Substitutions in a minibinder against FliW

The target is the bacterial flagellar assembly factor FliW: MLTVSTTRFGDILIEEDRVIHFPEGLLGFPDQKAFIIQQHKPGSFFYWLQSINLPYLAFVIINPFLGEKDYLKELPPSDQLYFNGIEDGHTLALALVTIKPESVPPLTMNLVGPVIINLENRIGRQVVLSTTRFSCRHPLVLAQ

The starting design is a 70-residue helical minibinder: SEEEYFRLFFQIAEYQDSEFIFGSKEGREMLKDILVFVMVTLGPSEEEAEEIVDEFLERLEEEYRREKRQ

Co-folded model of the target and the binder:
Amino acid sequence: MLTVSTTRFGDILIEEDRVIHFPEGLLGFPDQKAFIIQQHKPGSFFYWLQSINLPYLAFVIINPFLGEKDYLKELPPSDQLYFNGIEDGHTLALALVTIKPESVPPLTMNLVGPVIINLENRIGRQVVLSTTRFSCRHPLVLAQ
Amino acid sequence: SEEEYFRLFFQIAEYQDSEFIFGSKEGREMLKDILVFVMVTLGPSEEEAEEIVDEFLERLEEEYRREKRQ
């Protein structure tokens, strides 16, 4: 068991196999290499990608397919390769969410820089897609 | 202020599919989850956020029904 200190949730006790390792960190945070995923609350589709080393550092994440059901098939074939394993449950894809009340739109998700996690070995990486169809500040739209 | 929250909520709601949000209980509940979550990240407690969001959604739904019947 591991205790993770967080500013939002206090100290939380987790199984060590829940840690996701990011050998290259995240864009802008190359030194942050270990995170957990914590649901905001039961039933919410918002999650936090929480650093285990820095209590104040967490990123808001969402399943990008909730906002863009055709996300994968609308990507170029070269981009699609990063998502291999998603339909059989071996790969998890997440979009970082930005909340900026002063912006238009104020709520966006990054569809160009998804976080891709191999659930079998718990290695994650943030990749940069070649797509021009989607945006790093894509409006969060719930359809269907 | 409450007015500033409502303006933000309206901006978020404008991007959503009106038939999904107002035509289904699922859509309304998902929009509520978004608005409550956004508000909590700005400072208010979960309970306070839910009260303000419920008020907003009630007003918005009433406006939608009135416009739909015209």

The site combines hydrophobic strand residues of FliW (W48, V60, I99, L107) with loops around H40 to F46, P101 to P106, and L140 to Q144. Every structure and binding effect here is computed, and none is measured. Each round tests a substitution in the incumbent, the best design so far.

1. Judge the D17→S variant: does predicted binding drop? Yes, sharply. Binder D17 sits in a loop with no steady target contact, yet with serine the model cannot place the binder reliably. The contacts do not explain this.

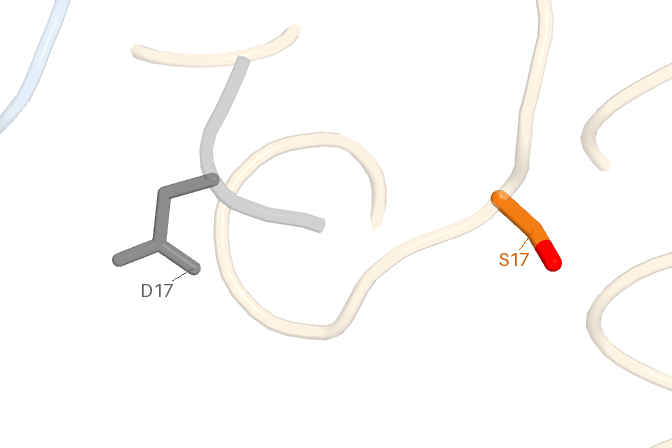
D17→S on the earlier design's pose, with the old side chain gray, the new one orange, and no target residue (blue in these close-ups) near enough to draw. In every panel, a dashed line is a polar contact in that particular model; the description keeps to bonds found in a majority of the models.

2. Is the Q11→R variant predicted to bind more strongly than the incumbent? Yes, stronger. In helix 1, glutamine rests against target P106. Arginine keeps that contact and hydrogen-bonds to the backbone of target P101 and S103, its long side chain probably suiting the loop's carbonyls. Elsewhere, binder E46 gains a hydrogen bond to target H40, while binder I12 loses target L107. R11 is carried forward.

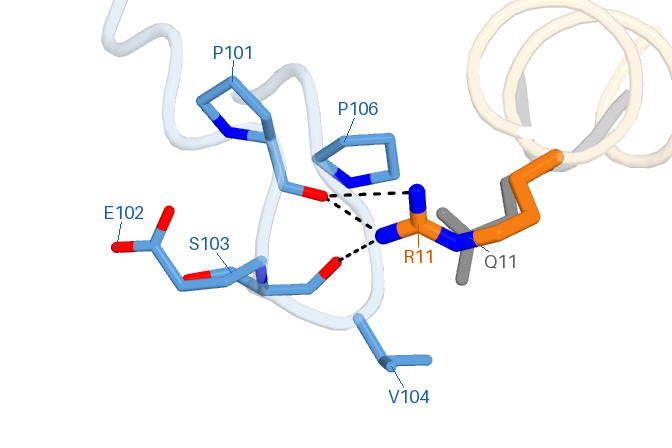
Q11→R beside target P101, E102, S103, V104 and P106.

3. Does T41→A make the binder stick better? No, predicted binding is much worse. Threonine in helix 3 lies against target W48 and I99, whereas alanine only grazes I99. The smaller side chain probably leaves this hydrophobic patch underfilled.

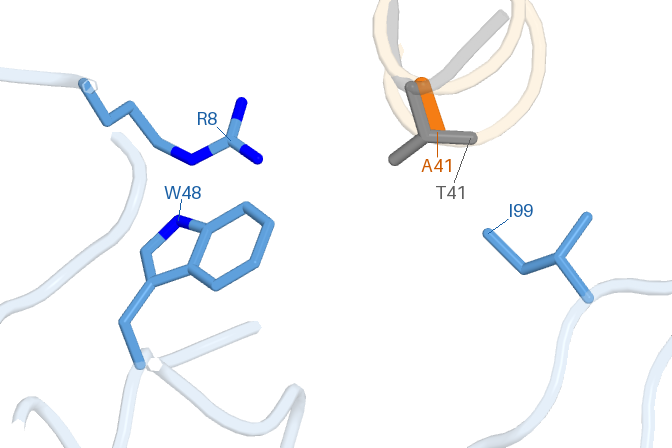
T41→A with target R8, W48 and I99.

4. Does M30→E reduce affinity? Yes, predicted affinity falls steeply. Methionine in helix 3 touches target F45 and L142. Glutamate gives up L142 and hydrogen-bonds to target S44 and the F45 backbone. The binder shifts, and its F20 loses target A143. The new bonds apparently cannot make up for placing a charge in a greasy spot.

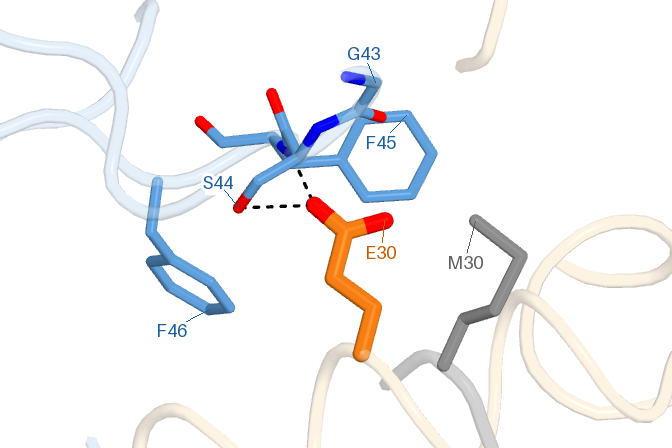
M30→E near target G43, S44, F45 and F46, with the old binder laid onto the new pose.

5. Judge F37→Y: does modelled binding drop? Yes, a long way. Phenylalanine in helix 3 nestles among target H40, F46, W48, V60 and I99, while the tyrosine variant has no dependable placement. This largely hydrophobic pocket may lack either room or a partner for the added hydroxyl.

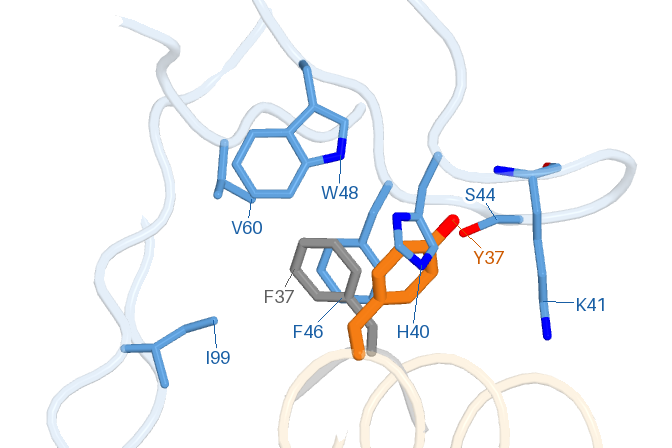
F37→Y on the earlier design's pose, among target H40, K41, S44, F46, W48, V60 and I99.

6. With R11 now present, is the D17→S variant a stronger binder than the incumbent? No, it is predicted to be far weaker. Again the aspartate has no steady target contact, and again the variant's position is uncertain. Aspartate may help shape the binder's own loop, but that is conjecture.

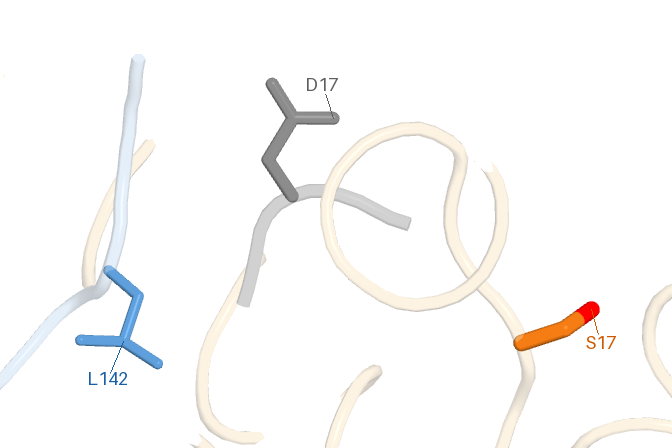
D17→S on the earlier design's pose, near target L142.

7. Does D33→L help the binder stick? No, computed binding is far worse. Aspartate in helix 3 lies against target S44 and F45, hydrogen-bonding to the serine and to the F45 backbone. Leucine's side chain can form neither bond, which may be why no convincing complex emerges.

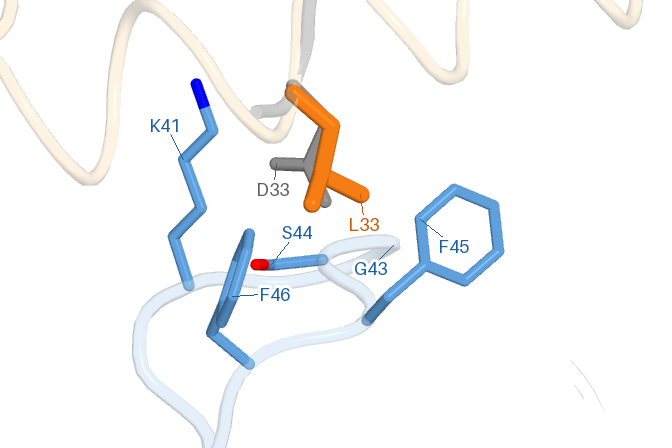
D33→L on the earlier design's pose, with target K41, G43, S44, F45 and F46.

8. Does Q16→Y reduce affinity? No, predicted affinity increases. This loop glutamine hydrogen-bonds to the backbone of target L140 and L142. Tyrosine keeps the L142 bond and lays its ring against target V141 and L142, and binder Y15 also settles against V141. Covering these nonpolar side chains seems worth more than the lost bond. Y16 joins R11 in the incumbent.

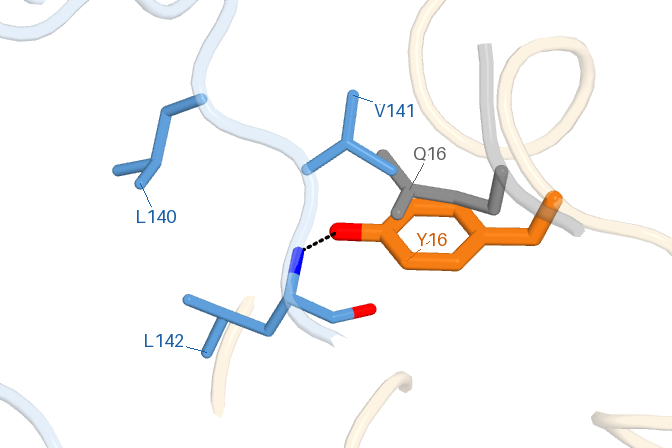
Q16→Y beside target L140, V141 and L142.

9. Judge E46→T: does predicted binding drop? Yes, heavily. Glutamate in helix 4 hydrogen-bonds to target H40 and lies along target K41, forming a salt bridge. Threonine is shorter and uncharged, so it presumably cannot replace these links, and the model finds no trustworthy binding arrangement.

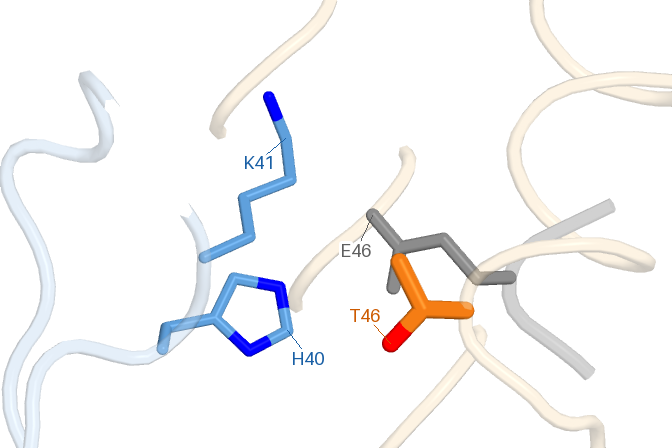
E46→T with target H40 and K41.

10. Is the E46→D variant stronger than the incumbent? No, it is modelled as much weaker. Aspartate keeps the charge and the hydrogen bond to target H40, but loses all contact with target K41, salt bridge included. Charge alone appears insufficient without glutamate's reach.

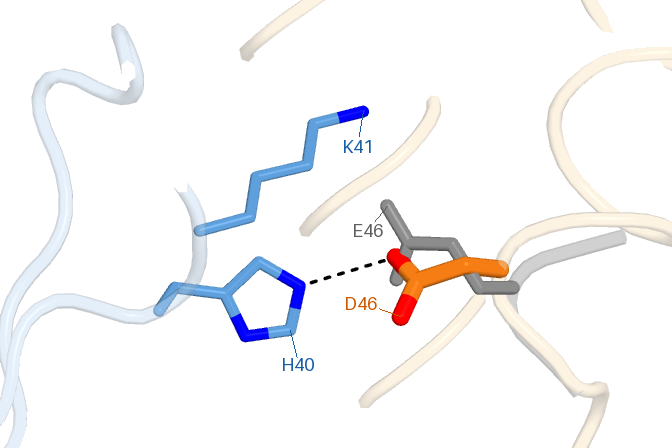
E46→D with target H40 and K41.

11. Does D33→W make the binder hold on better? No, the prediction is far worse. Tryptophan leans on target K41 and abandons aspartate's bonds to target S44 and F45, while binder Y16 loses its packing against target L142. As with leucine, hydrophobic bulk seems a poor replacement for a small hydrogen-bond acceptor.

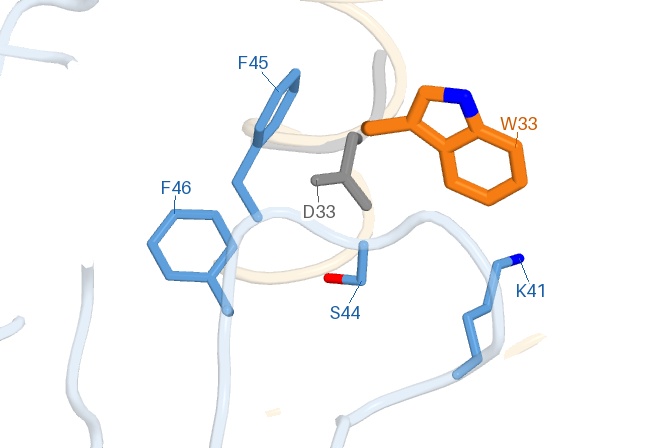
D33→W near target K41, S44, F45 and F46.

12. Does Y16→H reduce affinity? Yes, predicted affinity decreases. Histidine retains contact with target V141 and the bond to the L142 backbone, but no longer packs against L142, although binder Y15 gains target P139. Like glutamine, this smaller, more polar residue probably covers the patch less well than tyrosine.

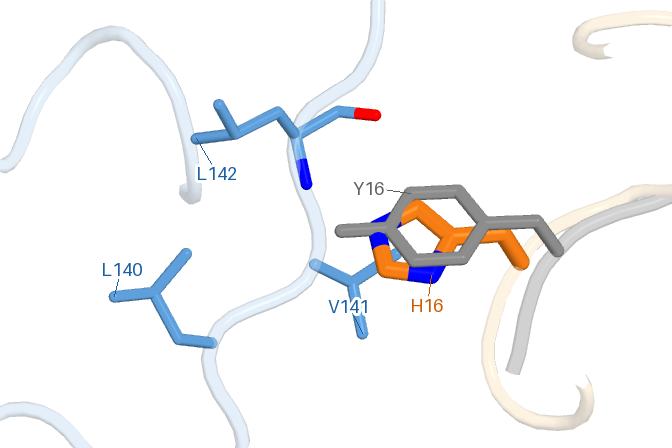
Y16→H beside target L140, V141 and L142.

13. Judge M30→F: does computed binding drop? Yes, greatly. Phenylalanine keeps methionine's partners, target F45 and L142, and adds target A143 and Q144. Binder V40 gains target H40, but binder Y16 loses its packing against L142. The contacts do not readily explain so large a fall, though the rigid ring may crowd a space that flexible methionine fits.

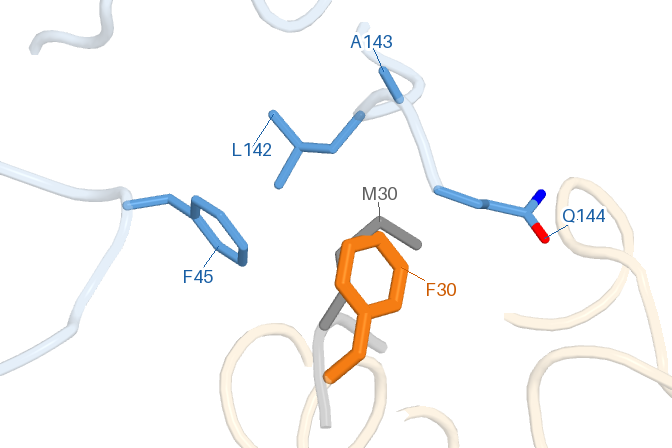
M30→F among target F45, L142, A143 and Q144.

14. Is the T41→R variant a stronger binder than the incumbent? No, it is expected to be far weaker. Arginine keeps threonine's contacts with target W48 and I99 and reaches target V60, but brings its positive charge close to target R8. Repulsion probably outweighs the extra packing.

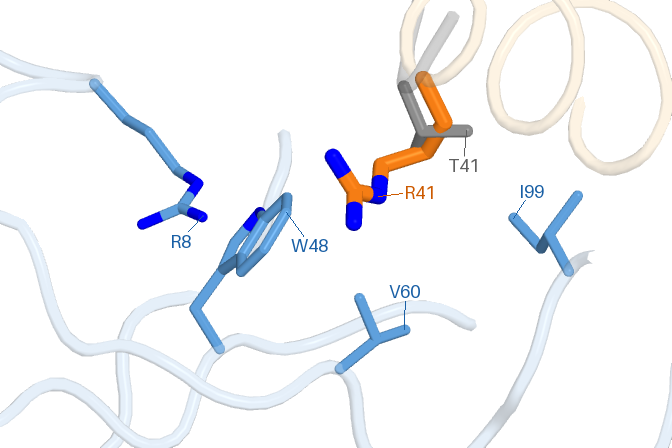
T41→R with target R8, W48, V60 and I99.

15. Does F37→V make the binder stick better? Yes, predicted binding improves. Valine still meets target H40, F46 and V60, but gives up W48 and I99. Binder V40 now touches target H40 and W48, and binder D33 moves its packing from target F45 to F46. Binder T41 loses W48, and binder E46 stops packing along target K41 but keeps the salt bridge. Given the tyrosine result, the pocket may be tight, with a compact side chain letting helix 3 seat better. V37 is carried forward.

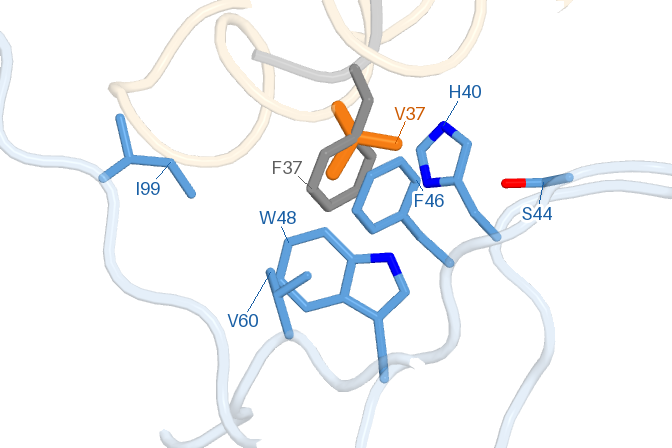
F37→V among target H40, S44, F46, W48, V60 and I99.

16. Does V36→H reduce affinity? Yes, modelled affinity decreases. Valine in helix 3 only brushes target H40, whereas histidine hydrogen-bonds to it and touches target K41. Binder E46 loses both its H40 bond and its K41 salt bridge. Binder I12 regains target L107, and binder L42 loses target I99. Histidine seems to take over glutamate's partners at a net cost.

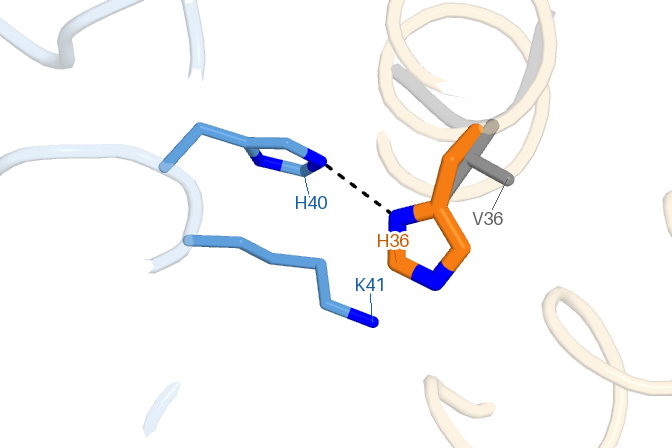
V36→H with target H40 and K41.

The best design overall carries Q11→R + Q16→Y + F37→V. It is predicted to bind far better than the start, with a confidently modelled interface.

Its sequence is: SEEEYFRLFFRIAEYYDSEFIFGSKEGREMLKDILVVVMVTLGPSEEEAEEIVDEFLERLEEEYRREKRQ

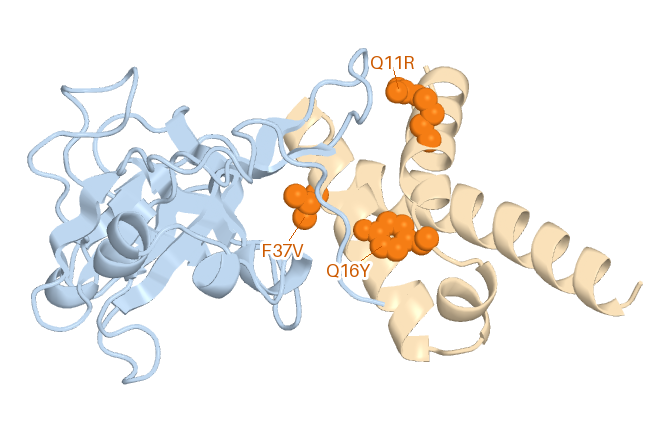
The final complex, with FliW pale blue, the binder pale orange, and side chains that differ from the start as orange spheres.

What does FliW want from a binder? Along helix 3, the predictions favor closely fitted, uncharged side chains on the hydrophobic surface: flexible M30 against target F45 and L142, compact V37 against target F46 and V60, and T41 against target I99, supported by binder I34, V38, V40 and L42. At the target's loops, they favor binder R11 for the backbone of P101 and S103, and the aromatic Y16 for V141 and L142. Binder D33 supplies a small acceptor for target S44 and the F45 backbone, and binder E46 a long acid for target H40 and K41. D17 is also worth keeping, though the reason is unclear.

In the binder, the predictions argue against a charge or a ring at 30, hydrophobic replacements at 33, tyrosine at 37, and a shorter side chain at 46. They also disfavor shrinking 41, placing a positive charge there near target R8, or adding a histidine at 36 that competes for the partners of E46.